# Shaping an antibody against a bacterial epoxide hydrolase domain

The target is a bacterial limonene-1,2-epoxide hydrolase domain-containing protein.

Target sequence: MVKPVEIVESFLHALSEREMGVIMSFFNEESSWQNVPHPPPNGVQEIELMFSPIIRKSSKVQWDILSAAYVGNRAWLERIDRFWIDGAEYSVQCNGVFEFDLSKGKIMTVRDYVDLGEWRERLTLARLNE

Starting antibody Fv: VH: EVQLVESGGGLVQPGGSLRLSCAASGFTFSDYWMNWVRQAPGKGLEWVGQIRSKESGYTTHYAESVKGRFTISRDDSKNSLYLQMNSLKTEDTAVYYCARLNLDNGPSFDYWGQGTTVTVSS VL: DIVMTQTPLSLSVTPGQPASISCKSSQSLVAMGEIYLLNWVLQKPGQSPQRLIYEATNRASGVPDRFSGSGSGTDFTLKISRVEAEDVGVYYCMQLWLKPTFGQGTKLEIK

This is the structural model for those sequences.
């Protein structure tokens, strides 16, 4: 069995390499990823549509962990999720609750808590300055 | 330069089968998610289904109205998309379009074919 | 499924005047990174559909700047600042988030 921290570190590395196939390998048809309060996508195919546009748009991706707690098959990750788009860094601070299948090394559920209004405002200001 | 050309439409009886093709050119077909969209006479657009790229494992998704009756496939060596339609119903009468999903410059159906007409009547 | 609701369903406009079409989704259309999975598609008489606006606000190549898209969350608008004769057709909003769905269409006619 893999440890939750190993799954997280491998997943964050996959994001930083922007390798969609590897990123998707952390999920299966039972997986869900919720950006609270929006309904979650379910399964690999819907999660892929969640990630593909931003990963393809970004020249660099780096999710930094500010603090973490690991208990059993769960993790609580406070992060700054950074994306570089057209040379500019866009970042958002968020907290997520992750649940894993340790026998398969999969991410089964994520609930991310983030102020999407602040992120939207930052992107709007960037487009106005373009 | 990008072209999508549908073929294989025709007249068929209820309960029959028909296979549509979409020939693609001007782009690396295997990198793109491909879709079928239909339009019944005098009606709006209705998504039928999708097949994803090689990188995405060729997974397929269908509208509930066609699930179990329609099968989407692709042959990347021939730059071709297919729609196998079985157990056809009169409500399947429509023009069928293939459409490319662009994920590289914002998610969108950026190119559409001219359509092929399927008529299901007794 | 995500329901897309367009208003009005029909619009008759004097040439040179503005037009506005509303589209509401039953769920937020936000992917990661605040990427909106909302498109506008135009089908001119006798033609296949063509991309008009992607990511809610971005004009497709070759689309005149009299077309603009706006909105966020669940409420979206397509505006034409000055309608021309070649703008006749049916306008659809569509979402690409969960099993793509289209609005009912808005038929634009010249008065």
């Amino acid at each position: 069995m893999v440890k939750p921290v190993e799954i997280v570190e491998s997943f964050l590395h996959a994001l930083s390499e922007r390798e969609m196939g590897v990123i998707m390998s952390f999920f299966n048809e039972e997986s869900s990823w919720q950006n609270v309060p929006h309904p979650p996508p379910n399964g690999v195919q819907e999660i892929e549509l969640m990630f593909s546009p931003i990963i393809r748009k970004s020249s660099k991706v780096q999710w930094d962990i500010l603090s973490a707690a690991y208990v059993g098959n769960r993790a609580w990750l406070e992060r700054i999720d950074r994306f570089w788009i057209d040379g500019a860094e866009y970042s958002v601070q968020c907290n997520g609750v992750f649940e894993f299948d340790l026998s398969k090394g999969k991410i089964m559920t994520v609930r991310d808590y983030v102020d999407l209004g602040e992120w939207r405002e930052r992107l709007t200001l960037a487009r106005l300055n373009e | 330069e990008v072209q999508l050309v549908e073929s294989g439409g025709g007249l068929v009886q209820p309960g029959g089968s028909l296979r549509l093709s979409c020939a693609a050119s001007g782009f690396t077909f295997s990198d793109y998610w491909m879709n079928w969209v239909r339009q019944a006479p005098g009606k709006g657009l209705e998504w039928v289904g999708q097949i994803r790229s090689k990188e995405s494992g060729y997974t397929t998704h269908y509208a509930e109205s066609v699930k179990g009756r329609f099968t989407i496939s692709r042959d990347d060596s021939k730059n071709s998309l297919y729609l196998q339609m079985n157990s056809l119903k009169t409500e399947d009468t429509a023009v069928y379009y293939c459409a490319r999903l662009n994920l590289d410059n914002g998610p969108s159906f950026d190119y559409w074919g001219q359509g092929t007409t399927v008529t299901v009547s007794s | 499924d995500i329901v897309m609701t367009q208003t009005p369903l029909s619009l008759s406009v004097t040439p040179g005047q503005p037009a506005s079409i509303s589209c509401k989704s039953s769920q937020s259309l936000v992917a990661m990174g605040e990427i909106y999975l909302l498109n506008w598609v135009l089908q001119k008489p006798g033609q296949s559909p063509q991309r008009l606006i992607y990511e809610a606000t971005n004009r497709a190549s070759g689309v005149p700047d009299r077309f603009s898209g706006s909105g966020s969350g669940t409420d979206f608008t397509l505006k034409i600042s000055r309608v021309e004769a070649e703008d006749v057709g049916v306008y659809y909003c569509m979402q690409l988030w969960l099993k793509p769905t289209f609005g009912q269409g808005t038929k634009l006619e010249i008065k």

The site includes a helical stretch from Q45 to K57, where charged residues mix with nonpolar L49, M50, F51, P53 and I54. Nearby strands contribute W33, W63, F83 and V92, and another helical segment adds W119 and R120.

Binder residues carry H: for the heavy chain or L: for the light, numbered sequentially along each chain; target residues have no prefix. All structures and outcomes are computed, with nothing measured in the lab. Each mutant is built on and compared with the reference, the best design so far.

## 1. L:G33Y/L:W97F

Q: If L:G33Y/L:W97F is introduced, does binding suffer?

A: Yes, predicted binding suffers, and the starting design remains the reference. In CDR-L1, tyrosine trades glycine's backbone hydrogen bond to W119 for a hydrogen bond to D81 and contact with F83 and V92. In CDR-L3, the smaller phenylalanine keeps P41 but loses L49 and M50. That lost nonpolar contact may outweigh the gains, though either change could be responsible.

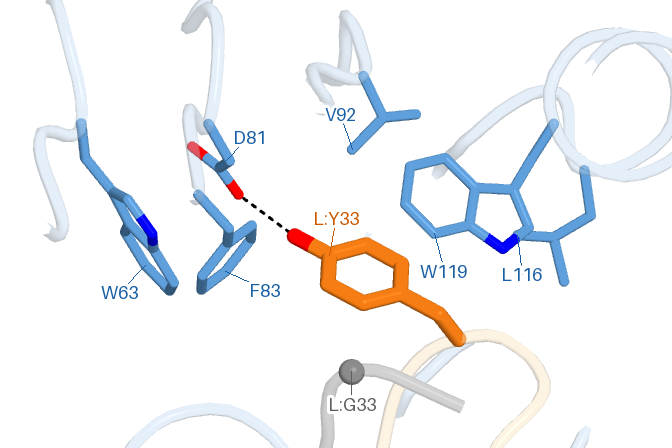
L:G33Y near D81, F83, V92 and W119, with the old side chain gray, the new one orange and target residues blue. Throughout, dashed lines are the polar contacts of just the one model drawn; the discussion ignores those that don't recur across predictions.

## 2. H:R52E/H:L103Y

Q: How does binding shift, if at all, with H:R52E/H:L103Y?

A: Predicted binding shifts sharply downward. In the reference, H:R52 of CDR-H2 forms a salt bridge with E48 and hydrogen-bonds to the Q45 backbone, while H:L103 of CDR-H3 rests against R56. The mutant cannot be placed reliably, but a glutamate facing E48 plausibly turns attraction into repulsion.

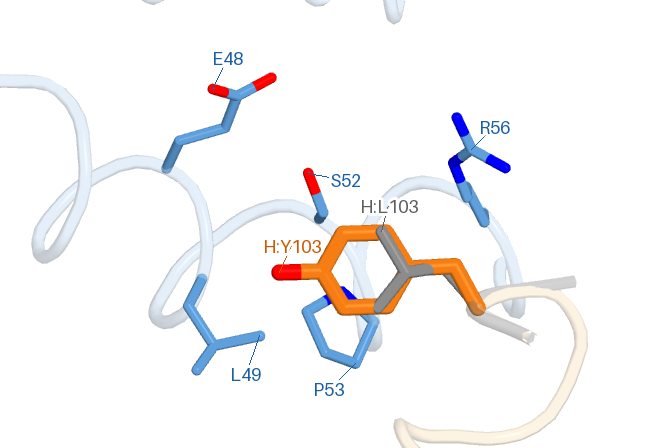
H:L103Y overlaid on the reference pose, near S52, P53 and R56.

## 3. H:W33Y/L:M32P

Q: Does H:W33Y/L:M32P make the association less stable?

A: Yes, the modelled association is far less stable. H:W33 in CDR-H1 originally covers E48 and L49, and L:M32 in CDR-L1 nestles among target W33, M50, F51, I54, W63 and F83. No trustworthy arrangement emerges for the mutant. Proline probably cannot fill that hydrophobic pocket, and tyrosine offers less surface than tryptophan.

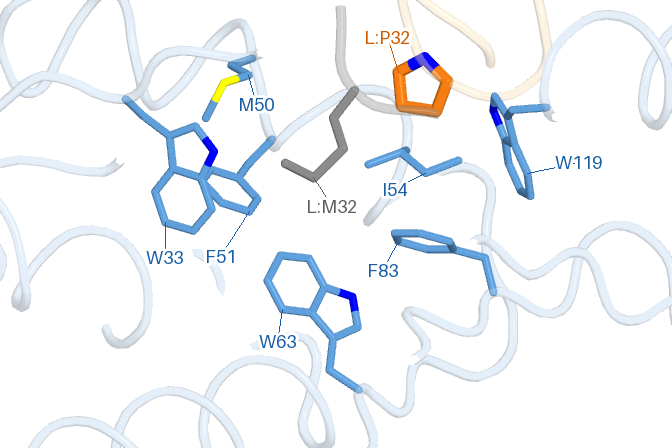
L:M32P overlaid on the reference pose, among target W33, M50, F51 and W63.

## 4. H:D104S/L:V30D

Q: So if I introduce H:D104S/L:V30D, does binding go down?

A: Yes, it is predicted to drop steeply. Serine removes the charge that pairs H:D104 in CDR-H3 with R56. L:V30 has no consistent target contact, although an aspartate there might unsettle CDR-L1. Both explanations are tentative because the mutant's placement is uncertain.

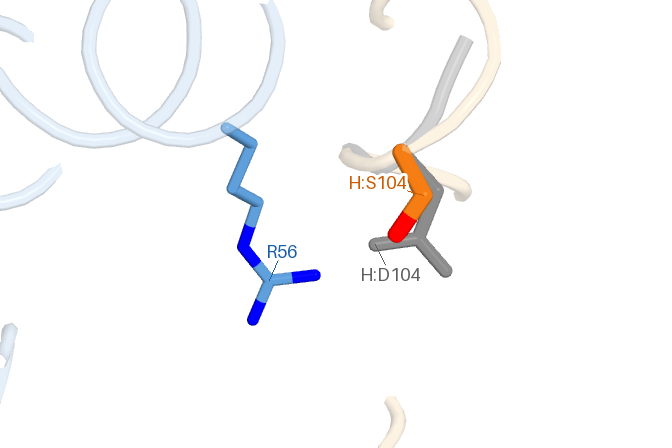
H:D104S overlaid on the reference pose, beside R56.

## 5. L:M32L/L:W97F

Q: Does L:M32L/L:W97F leave affinity intact?

A: No, predicted affinity falls greatly, and the new contacts cannot be read with confidence. Both changes preserve hydrophobic character, so shape may matter: branched leucine may fit the pocket less well than flexible methionine, while phenylalanine may again leave L49 and M50 uncovered.

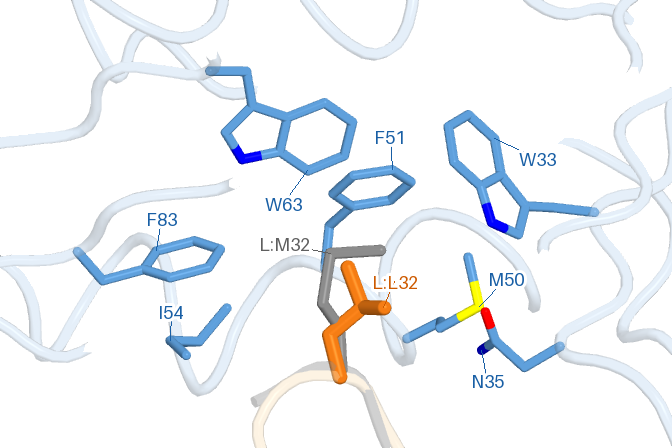
L:M32L among target W33, M50, F51 and W63.

## 6. H:S56G/L:Y36D

Q: If H:S56G/L:Y36D is introduced, does binding suffer?

A: Yes, computed binding suffers badly. Glycine removes the CDR-H2 hydroxyl that hydrogen-bonds to E48, and aspartate replaces a CDR-L1 ring lying against R120. An acid might seem a natural partner for arginine, but there is no dependable model of the complex to support such a pairing.

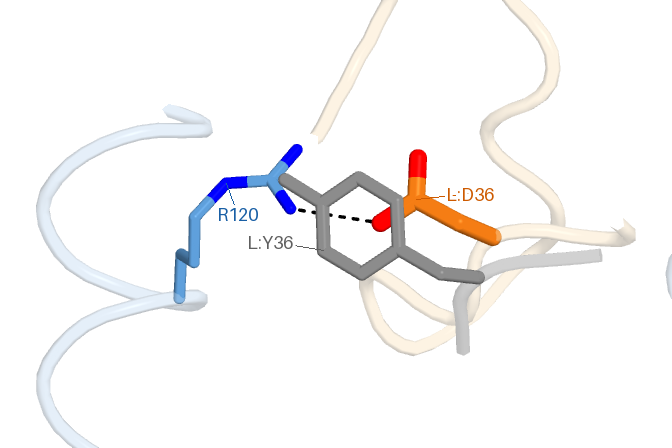
L:Y36D beside R120.

## 7. L:V30P/L:E55P

Q: Which way, if any, does binding shift with L:V30P/L:E55P?

A: It shifts far downward in the prediction, leaving the binding geometry unresolved. L:E55 in CDR-L2 forms a salt bridge with K57 that proline cannot make. L:V30 has no lasting contact to lose, but proline restricts the backbone and could distort either loop.

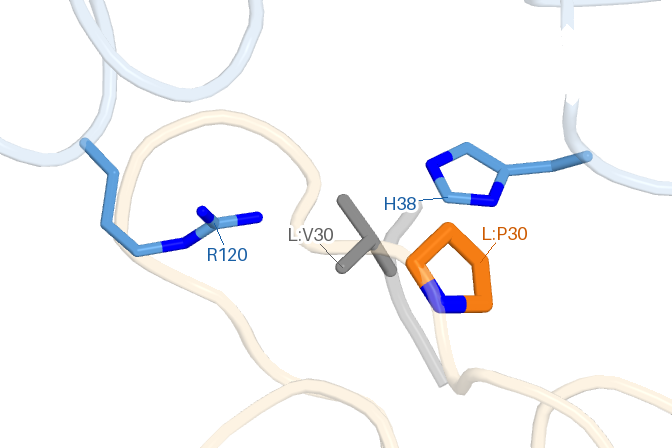
L:V30P overlaid on the reference pose, with H38 and R120.

## 8. L:G33F/L:L38F

Q: Does L:G33F/L:L38F make the association less stable?

A: No, the predicted association is much more stable, and this mutant becomes the reference. L:F33 keeps glycine's backbone hydrogen bond to W119 and sets its ring against F83, V92 and W119. Position L:38, also in CDR-L1, makes no steady target contact before or after. Elsewhere, H:E55 reaches M20 and H:T59 hydrogen-bonds to Q45, while L:M32 loses I54 and its backbone bond to M50.

Filling hydrophobic space while retaining the W119 bond is a likely benefit. The earlier tyrosine loses that bond, but the accompanying changes differ, so the rings cannot be compared directly.

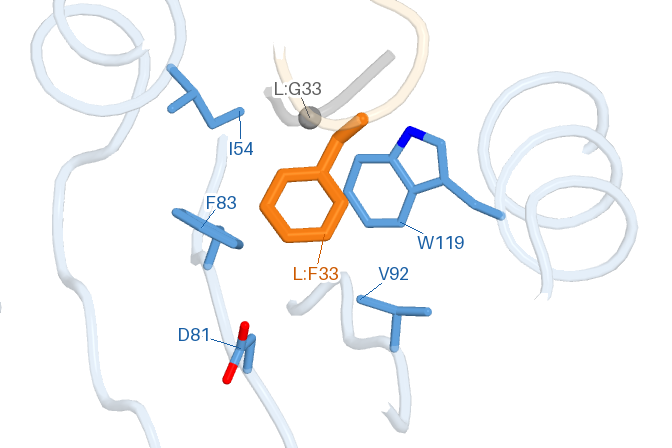
L:G33F among F83, V92 and W119.

## 9. H:E55W/H:S56K

Q: So if I introduce H:E55W/H:S56K, does binding go down?

A: Yes, expected binding drops heavily. In the reference's CDR-H2, H:E55 touches M20 and hydrogen-bonds to its backbone, while H:S56 bonds to E48. The larger replacements may crowd this edge despite lysine's suitable charge, though their positions cannot be established.

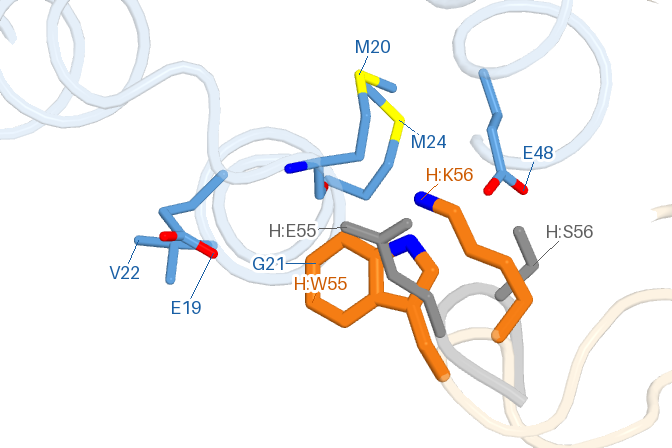
H:E55W/H:S56K overlaid on the reference pose, near M20, G21 and E48.

## 10. H:P107V/L:L29V

Q: Does H:P107V/L:L29V leave affinity unchanged?

A: No, predicted affinity increases, and both changes join the reference. Valine at H:107 in CDR-H3 leans on P53, as proline does. Neither leucine nor valine at L:29 in CDR-L1 holds a target contact. The contacts do not explain this gain.

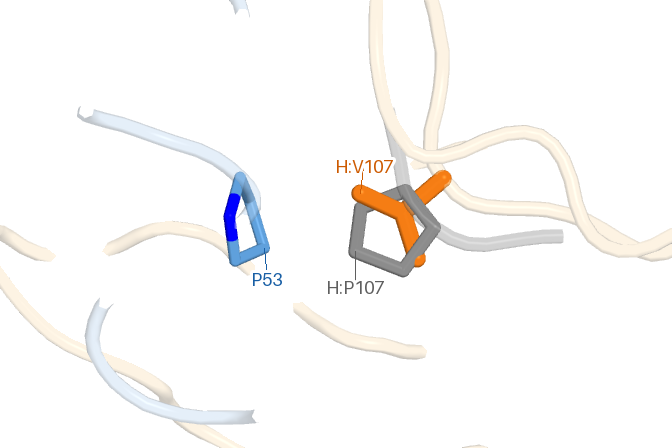
H:P107V beside P53.

## 11. L:F33P/L:L98F

Q: If L:F33P/L:L98F is introduced, does binding suffer?

A: Yes, modelled binding suffers. Proline still touches W119 but gives up F83, V92 and the backbone hydrogen bond. Neighbouring L:M32 loses target W33 and F51, and L:E55 switches from K57 to R127. In CDR-L3, L:F98 retains E46 and adds P41, apparently too little to offset a less well-filled pocket.

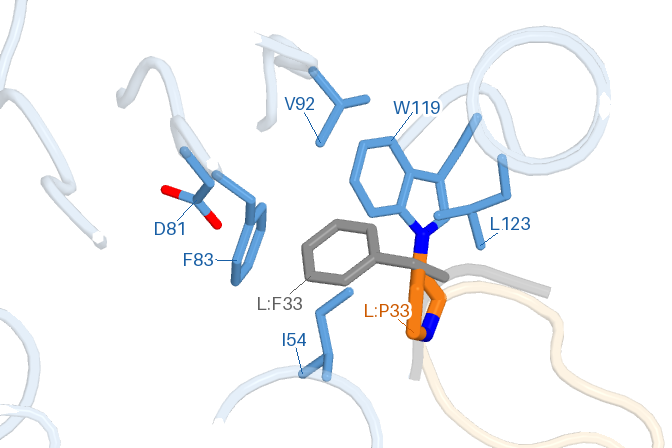
L:F33P with F83, V92 and W119.

## 12. L:M32D/L:I35W

Q: Can you tell me how binding shifts, if at all, with L:M32D/L:I35W?

A: The computed shift is downward. Aspartate hydrogen-bonds to target W33 and N35, but loses F51 and W63 and sits near the similarly charged D112. At L:35 in CDR-L1, tryptophan meets L123, T124 and R127 instead of isoleucine's P53 and I54. L:F33 leaves V92 and W119 for M50, F51 and W63, suggesting that the loop rearranges to occupy methionine's place.

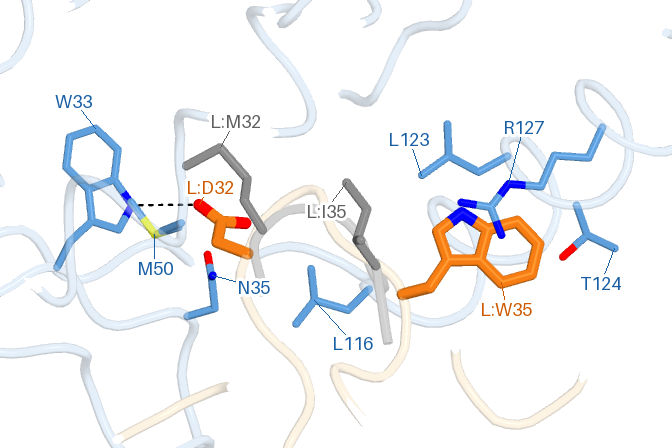
L:M32D/L:I35W with target W33, N35, M50, L123, T124 and R127.

## 13. L:L96F/L:K99P

Q: Does L:L96F/L:K99P make the association less stable?

A: No, it is predicted to become more stable, and this mutant is the new reference. Position L:96 only grazes L49 with either side chain, and L:99 has no persistent target contact. Between them, however, L:W97 gains contact with E46 and the L:L98 backbone hydrogen-bonds to it. L:A31 also meets M50. The changes may work indirectly by shaping CDR-L3.

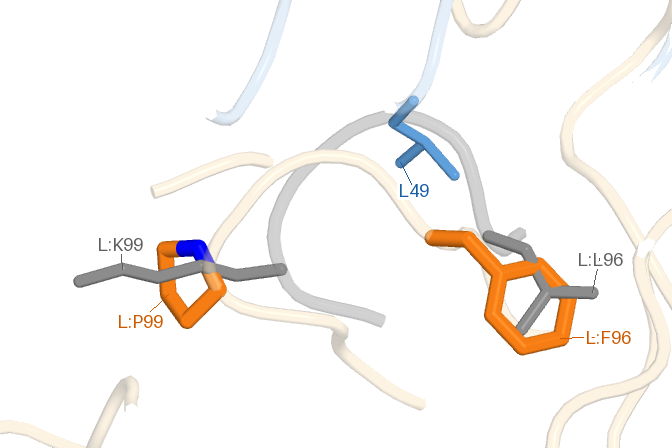
L:L96F/L:K99P with L49.

## 14. H:L103Q/L:M32I

Q: So if I introduce H:L103Q/L:M32I, does binding go down?

A: Yes, predicted binding drops. Glutamine exchanges leucine's contact with R56 for a hydrogen bond to S52. Isoleucine keeps M50 and adds N35 but loses target W33, F51 and W63, consistent with its shorter reach. Although H:V107 gains L49 and L:F33 gains I54, L:W97 and L:I35 lose those respective contacts, and the salt bridge from L:E55 to K57 disappears.

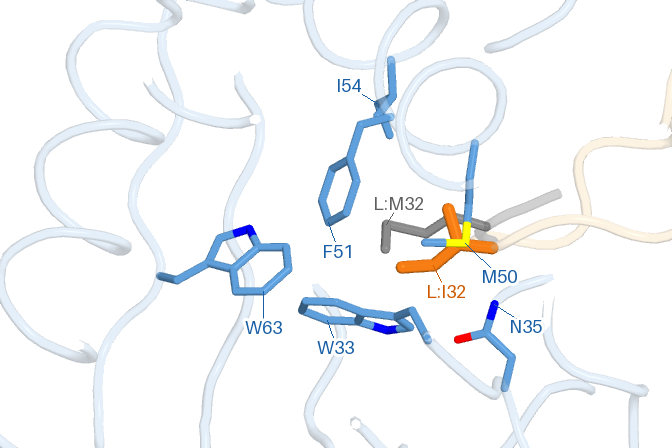
L:M32I among target W33, N35, M50, F51 and W63.

## 15. H:L103P/L:M32P

Q: Does H:L103P/L:M32P leave affinity intact?

A: No, computed affinity drops. H:P103 still lies against R56, but nearby H:V107 loses P53. L:P32 touches target W33, N35 and M50 without reaching F51 or W63. L:F33 picks up M50, F51 and I54, while L:V30 loses H38 and L:A31 loses M50. The prolines seem to displace their neighbours as well as leaving the pocket less filled.

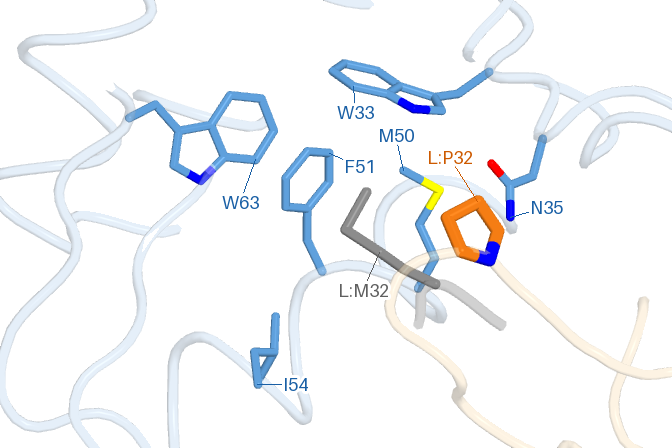
L:M32P among target W33, N35, M50, F51 and W63.

## What this target wants

The best design overall is mutant 13, which carries H:P107V/L:L29V/L:G33F/L:L38F/L:L96F/L:K99P. It is predicted to bind far better than the start, and its interface is modelled with confidence.

Final sequence: VH: EVQLVESGGGLVQPGGSLRLSCAASGFTFSDYWMNWVRQAPGKGLEWVGQIRSKESGYTTHYAESVKGRFTISRDDSKNSLYLQMNSLKTEDTAVYYCARLNLDNGVSFDYWGQGTTVTVSS VL: DIVMTQTPLSLSVTPGQPASISCKSSQSVVAMFEIYLFNWVLQKPGQSPQRLIYEATNRASGVPDRFSGSGSGTDFTLKISRVEAEDVGVYYCMQFWLPPTFGQGTKLEIK

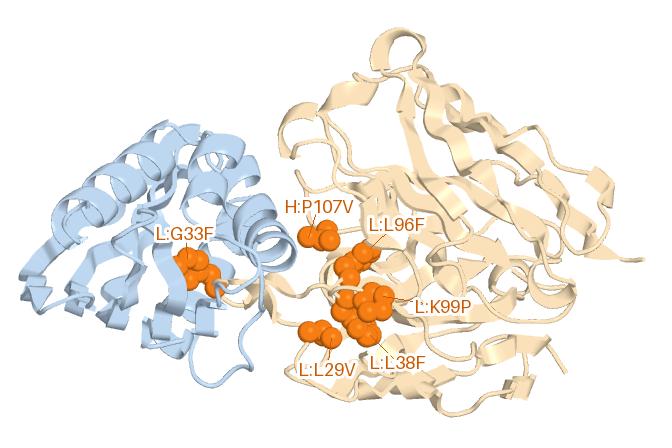
The whole final complex, with the target pale blue, the binder pale orange and side chains that differ from the start as orange spheres.

The predictions favor a hydrophobic CDR-L1 tip: flexible methionine at L:32 reaching target W33, M50, F51 and W63, phenylalanine at L:33 against F83 and V92, and isoleucine at L:35 on P53 and I54. They also favor broad tryptophan rings at H:33 and L:97 around L49, and valine at H:107 beside P53, with L:F96 and L:P99 possibly supporting CDR-L3.

Around this core, the favored design matches charges: H:R52 with E48, H:D104 with R56, L:E55 with K57 and L:E34 with R120. The small H:S56 adds a hydrogen bond to E48.

Because every mutant pairs changes, individual preferences remain inferences. With that caution, the predictions argue against shorter, branched or charged replacements for L:M32, proline at the CDR-L1 tip, a smaller ring at L:97, bulky residues at H:55 and H:56, and removing or reversing the paired charges.